The starting design is a 73-residue helical minibinder against the ATP-dependent Clp protease adapter protein ClpS from Pseudomonas savastanoi pv. phaseolicola.

Target sequence: MHAFSKIRLTFNQDSPQSHEDDAAGIAVQDAKPTLQAPPMYKVVLFNDDYTPMDFVVEVLEVFFNLNRELATKVMLAVHTEGRAVCGLFTRDIAETKAMQVNQYARESQHPLLCEIEKDG

Starting binder: SEELARLLAHLARRVRRVEEELGEEEARRRFEEFMRRLREEGPRSLEELMRVFDRAFSPAFRRIMEARRRRAQ

Predicted starting complex, target first:
């Protein structure tokens, strides 16, 4: 292990500043590289018996940029499964999306509820 | 299909909310309007079915939500 140990230490530092080499270097047990992607958050809509279904489709199109076909499928999932994920974002964006959807729903006099959940 | 069955159950709950909030006669009128539109429009997809329901029931749900908003004030 003598000379072998010295080579292993040098190997761990022989690829500085490379994204791919940084990822390979994290084999150094549980060390979290500073270049990891930020935590992501799901934006979730919840079912209720009062919000019009067309309003839910509009929300999905406007705030989550879904086309009508996909927005309709997600809306069906909200009603049939009780909830559905509308998109995946960084925390700040997810919080903003949820706030905007809830505000728009209340201004439109609907009880639609939107919340965020950490992904993973 | 199972998705259609779940949607119909959801629509039935929405009709029940109208009956609870606005009474049996209003729920019947809205449901009759829904049935009339179904026969006339012949929806061929779950989306079209839901839009027919929304058009028939929107007056009732607007009244319900306005009444609930006043109670929350």
């Amino acid at each position: 292990m003598h000379a072998f140990s010295k080579i292993r230490l040098t190997f761990n530092q022989d690829s500085p500043q490379s994204h791919e080499d940084d990822a390979a270097g994290i084999a150094v047990q549980d060390a979290k590289p500073t270049l990891q992607a930020p935590p992501m958050y799901k934006v979730v809509l919840f079912n209720d018996d009062y919000t019009p279904m067309d309003f839910v489709v509009e929300v999905l199109e406007v705030f989550f940029n879904l086309n009508r076909e996909l927005a309709t499928k997600v809306m069906l999932a909200v009603h049939t499964e009780g909830r559905a994920v509308c998109g995946l974002f960084t925390r700040d964006i997810a919080e903003t999306k949820a706030m905007q959807v809830n505000q728009y729903a209340r201004e439109s006099q609907h009880p639609l509820l939107c919340e965020i959940e950490k992904d993973g | 299909s199972e998705e259609l069955a779940r949607l119909l159950a959801h629509l039935a709950r929405r009709v029940r909310r109208v009956e609870e909030e606005l009474g049996e006669e209003e729920a019947r009128r809205r449901f009759e309007e829904f049935m009339r539109r179904l026969r006339e429009e012949g929806p061929r997809s779950l989306e079209e079915l839901m839009r027919v329901f929304d058009r028939a029931f929107s007056p009732a749900f607007r009244r319900i939500m306005e009444a609930r908003r006043r109670r929350a004030q």

Two binder helices meet the target. On helix 1, Arg13, Arg14 and Arg17 gather around the target's Asp49 loop, while His10 touches target His79. Binder Leu11 joins Met50, Phe53 and Asp54 of helix 3 around target Met53, and the far end of helix 3 covers target Tyr50. All structures and binding effects here are computed, so they are plausible estimates rather than measurements. Mutations are in the binder, each made on the best design so far, the parent sequence.

## Design 1

Ile64→Tyr is predicted to bind worse. Both side chains rest on target Tyr50 from helix 3, so the larger ring finds no new partner. Elsewhere contacts come and go, with binder Met50 leaving target Leu76, but none clearly explains the result.

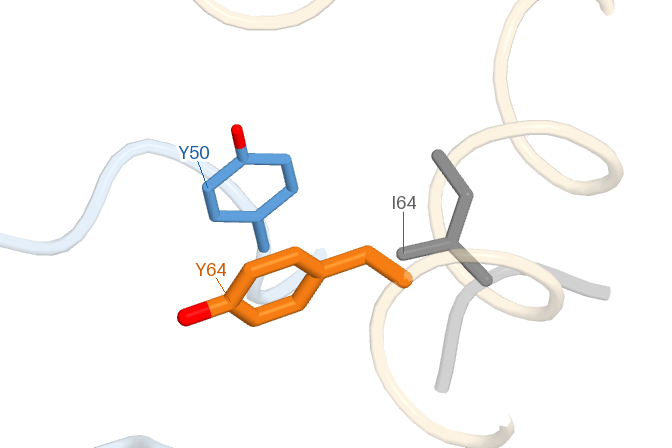
Ile64→Tyr beside target Tyr50, with the old side chain gray, the new one orange and the target blue. Dashes in these pictures mark polar contacts in a single prediction; the text goes by what most predictions agree on, which may be fewer bonds.

## Design 2

Leu7→Ile/Arg14→Met, both on helix 1, is predicted to bind much more weakly. Ile7 gains contact with target Leu76. Met14 still touches target Asp49 but cannot make arginine's hydrogen bonds to the backbone of target Asp49, Tyr50 and Thr51. That loss is the likelier cause, though the mutations are not separated.

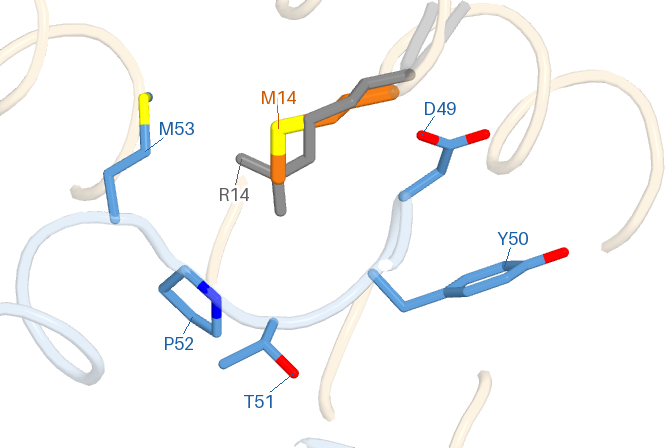
Arg14→Met beside target Asp49, Tyr50 and Thr51.

## Design 3

Arg13→Thr/Ile64→Leu is predicted to destabilize the complex greatly. Short, neutral Thr13 gives up the salt bridge to target Asp49, whereas Leu64 stays against target Tyr50. The missing charge pair probably matters, but altered packing on helix 3 may contribute.

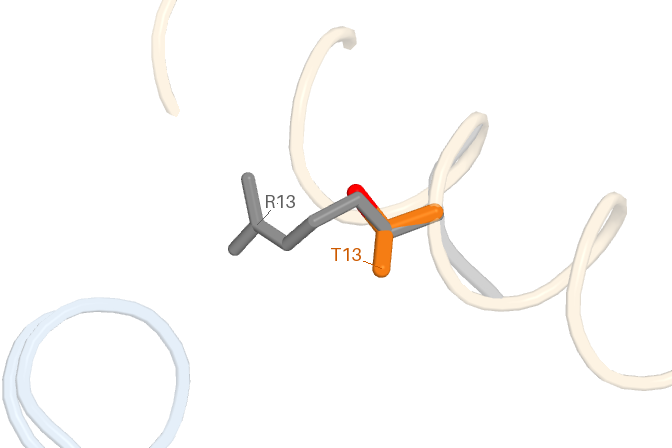
Arg13→Thr, with the old binder laid onto the new pose.

## Design 4

With Arg17→Trp/Met50→Val, the design is predicted to bind far worse. In the parent sequence, Arg17 pairs with target Asp49 and lies against Tyr50, while binder Met50 reaches target Met53, Met75 and Leu76. The variant cannot be placed reliably, so lost charge and shorter hydrophobic reach are only possible explanations.

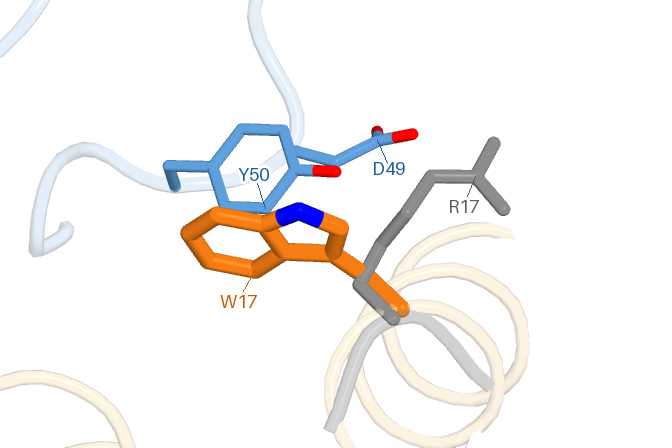
Arg17→Trp laid onto the earlier pose, beside target Asp49 and Tyr50.

## Design 5

Arg17→Gln alone is predicted to bind much more weakly. Again no dependable binding geometry emerges. Glutamine is polar but cannot replace the salt bridge to target Asp49, which suggests that this position needs arginine's charge, its length or both.

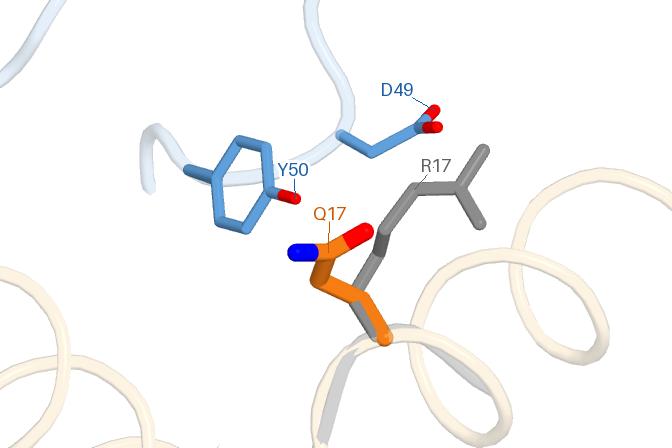
Arg17→Gln laid onto the earlier pose, beside target Asp49 and Tyr50.

## Design 6

His10→Asn/Arg13→Lys is predicted to bind about as well as the parent sequence. Asn10 hydrogen-bonds to the backbone of target His79, replacing histidine's hydrogen bond and packing there, and Lys13 only grazes target Asp49. New hydrogen bonds from binder Arg6 and Arg14 to the target backbone may offset the losses. The starting design remains the parent sequence.

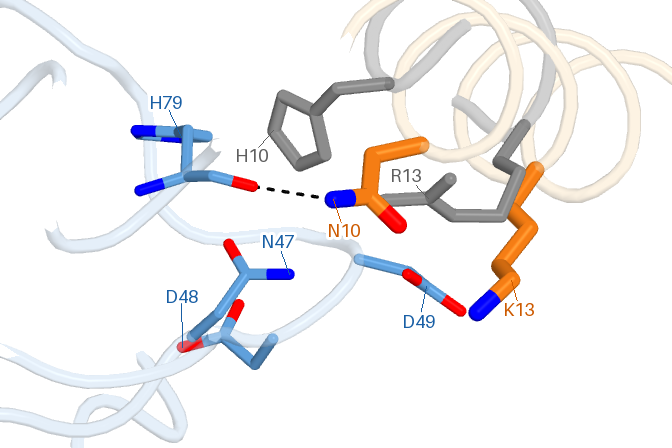
His10→Asn/Arg13→Lys near target Asn47, Asp48, Asp49 and His79.

## Design 7

His10→Ile is predicted to bind much more tightly. The hydrogen bond to target His79 disappears, but isoleucine nestles against both His79 and Leu76. Nearby on helix 1, Glu3 now meets target Lys73 and Leu76, and Leu7 meets target Met53. A branched hydrophobic side chain seems to seat this helix better than a polar one. This becomes the parent sequence.

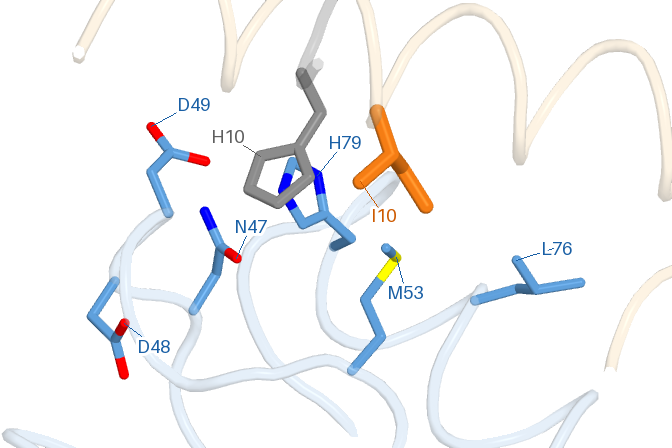
His10→Ile among target Met53, Leu76 and His79.

## Design 8

Arg69→Asp is predicted to leave binding essentially unchanged. Arginine, near the end of helix 3, touches and hydrogen-bonds to target Gln109, while aspartate makes no lasting contact. This peripheral interaction appears dispensable, and the mutation is not kept.

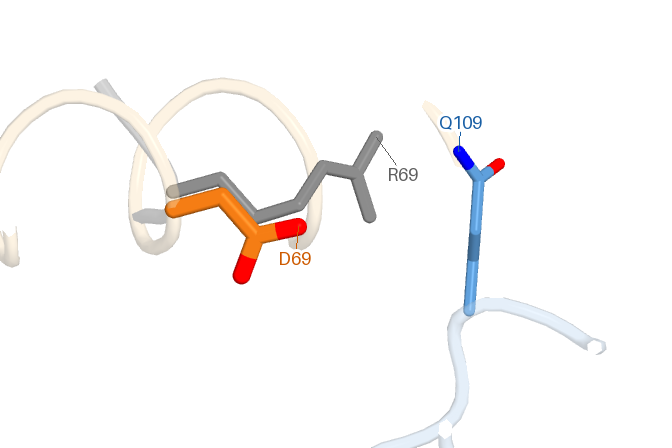
Arg69→Asp near target Gln109.

## Design 9

Arg6→Glu/Glu47→Asp is predicted to stabilize the complex. Glu6 leans on target Thr80 as arginine did. On helix 3, the shorter Asp47 keeps the salt bridge to target Arg68 but loses the packing against it. Binder Arg51 gains a salt bridge to target Asp54, which may help, although neither mutation can be credited alone. Both are carried forward.

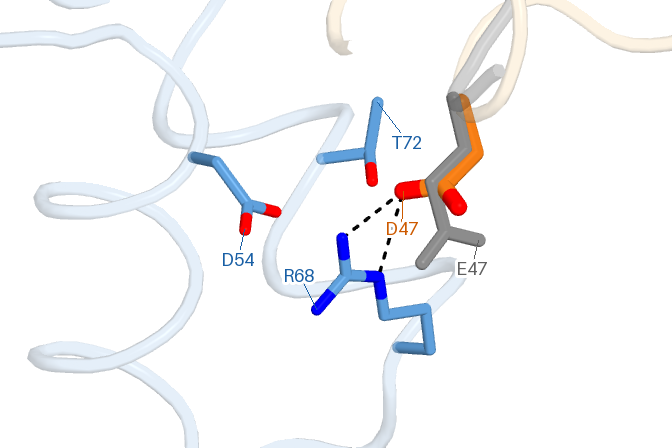
Glu47→Asp near target Asp54, Arg68 and Thr72.

## Design 10

Ile10→Tyr/Asp47→Glu is predicted to bind far worse. Tyr10 hydrogen-bonds to target Asn47 and touches Asp49, Met53 and His79, but no longer Leu76. Binder Glu3 also leaves target Leu76, and binder Leu7 leaves target Met53. Since Glu47 still pairs with target Arg68, the bulky ring may be unseating helix 1 despite its new contacts.

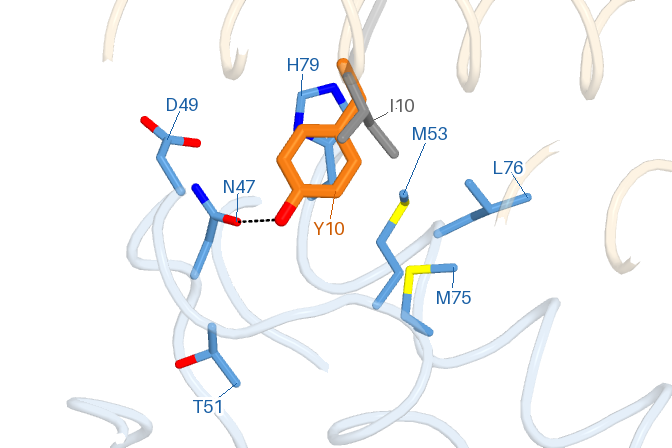
Ile10→Tyr among target Asn47, Asp49, Met53, Leu76 and His79.

## Design 11

Glu21→Pro/Asp47→Glu is predicted to destabilize the complex severely. The binder shifts, position 21 loses its hydrogen bond to target Tyr50, and position 47 loses its salt bridge to target Arg68. Proline lacks a backbone NH and plausibly distorts helix 1, though its effect is not isolated.

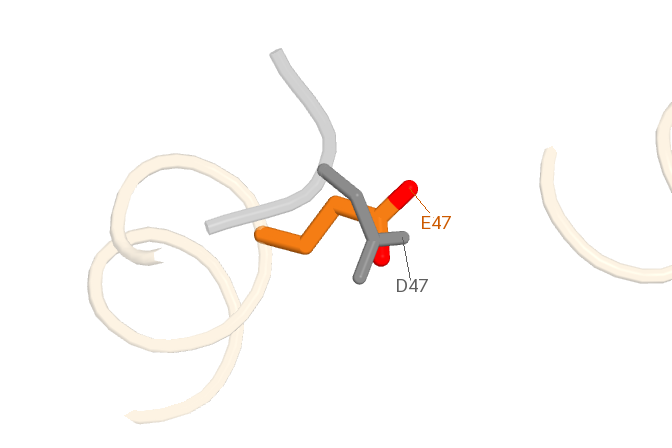
Asp47→Glu, with the old binder laid onto the new pose.

## Design 12

For Glu3→Asp, predicted binding is about the same. Early in helix 1, aspartate stays on target Leu76 and trades packing against target Lys73 for a salt bridge. Either acid seems to suit this spot, and the parent sequence keeps Glu3.

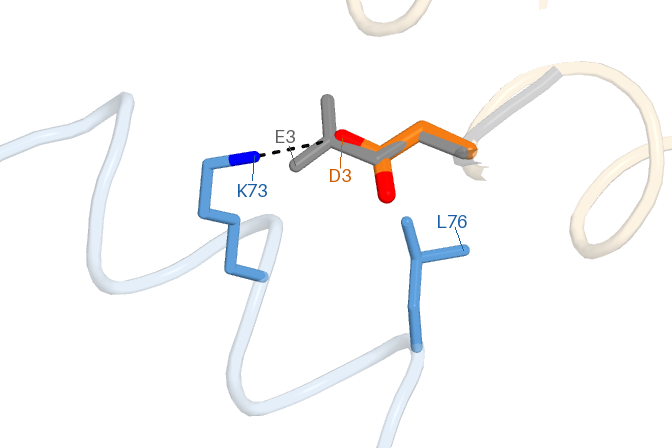
Glu3→Asp beside target Lys73 and Leu76.

## Design 13

Leu7→Phe/Asp54→Glu is predicted to bind much more weakly. In the parent sequence, Leu7 fits against target Met53 and Leu76, and binder Asp54 hydrogen-bonds to the backbone of target Met53 and Asp54, at the start of a helix. Both replacements are larger and could spoil a close fit, but the variant's placement is too uncertain to tell.

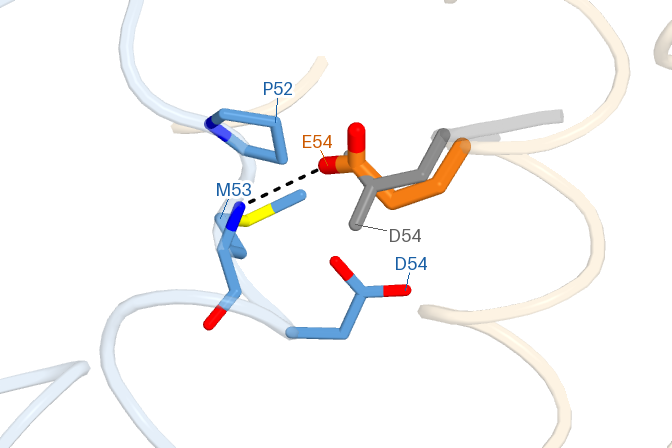
Binder Asp54→Glu near target Pro52, Met53 and Asp54.

## Design 14

Glu3→Arg/Asp47→Glu is predicted to bind worse. Arg3 still touches target Lys73 and Leu76 but brings a positive charge next to the lysine. Glu47 lies against target Arg68 without the former salt bridge. Poorer charge matching at either site could be responsible.

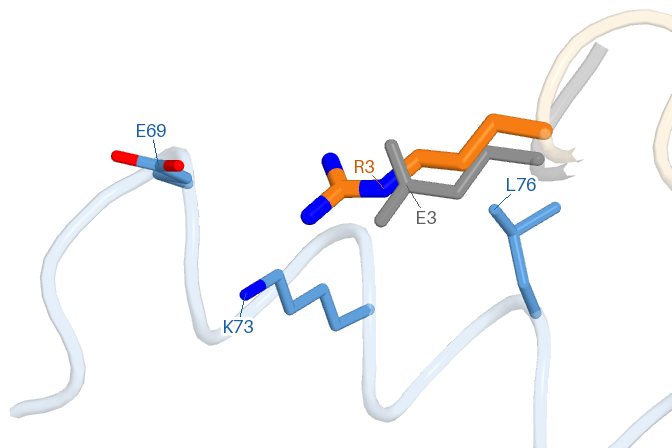
Glu3→Arg near target Glu69, Lys73 and Leu76.

## Design 15

Asp47→Tyr/Phe61→Asn is predicted to bind more tightly. Tyr47 gives up the salt bridge to target Arg68, but it removes a negative charge near target Asp54 and spreads over target Asp54, Val57 and Arg68. Further along helix 3, Asn61 only brushes target Tyr50, where phenylalanine packed. Tyrosine's broader contact is the likelier benefit, though it is not tested alone. Both mutations enter the parent sequence.

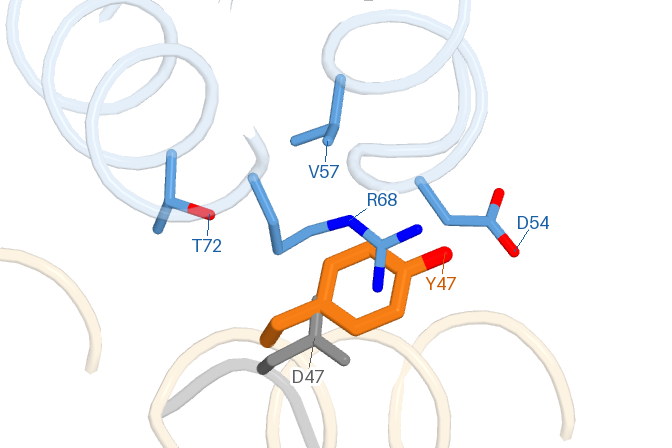
Asp47→Tyr near target Asp54, Val57 and Arg68.

## Design 16

Met50→Glu is predicted to destabilize the complex greatly. Methionine sits against target Met53 and Met75, whereas the variant docks differently, with Glu50 just skimming target Phe89 and Ile93. The cost of burying a charge among methionines probably disfavors the original site. The mutation is dropped.

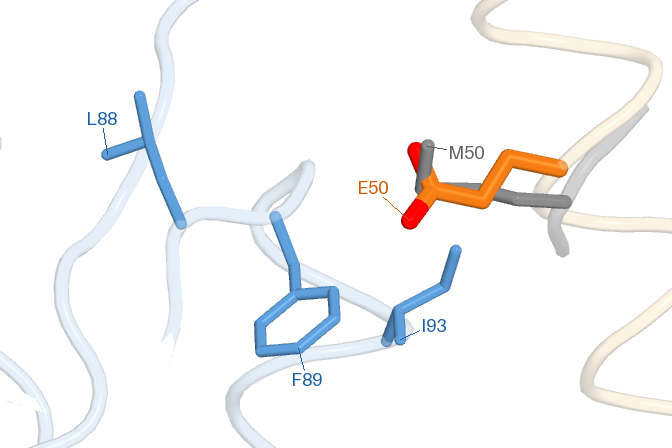
Met50→Glu near target Leu88, Phe89 and Ile93, with the old binder laid onto the new pose.

## What the predictions favor

The best design is Design 15, which carries Arg6→Glu/His10→Ile/Glu47→Tyr/Phe61→Asn. It is predicted to bind far better than the start, with a confidently modelled interface.

Final binder: SEELAELLAILARRVRRVEEELGEEEARRRFEEFMRRLREEGPRSLYELMRVFDRAFSPANRRIMEARRRRAQ

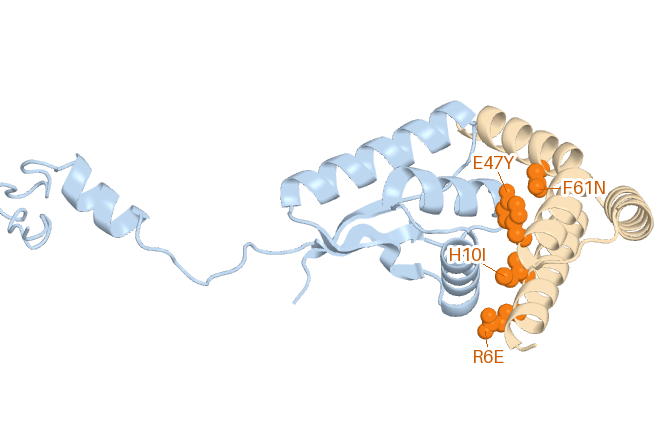
The final complex, with the target pale blue, the binder pale orange and side chains that differ from the start as orange spheres.

On binder helix 1, the predictions favor a compact hydrophobic residue at position 10 against target Leu76 and His79. Isoleucine there is the only gain traced to a single mutation. They also favor arginines at 14 and 17 to grip the target's Asp49 loop. Position 13 seems to accept arginine or lysine, and position 3 either acid opposite target Lys73.

Around target Met53, the favored binder keeps hydrophobic Leu7, Leu11, Met50 and Phe53, with its Asp54 bonding to the target backbone. Binder Tyr47 packs beside target Val57, and binder Arg51 pairs with target Asp54. Binder Ile64, Met65 and Arg68 cover target Tyr50, while the contacts of binder Phe61 and Arg69 appear expendable.

Single mutations argue against an acid at binder position 50, glutamine at 17 and tyrosine at 64. Paired mutations argue, less certainly, against aromatic rings at 7 or 10, neutral residues at 13 or 14, proline at 21, a positive charge at 3 and glutamate at 47 or 54.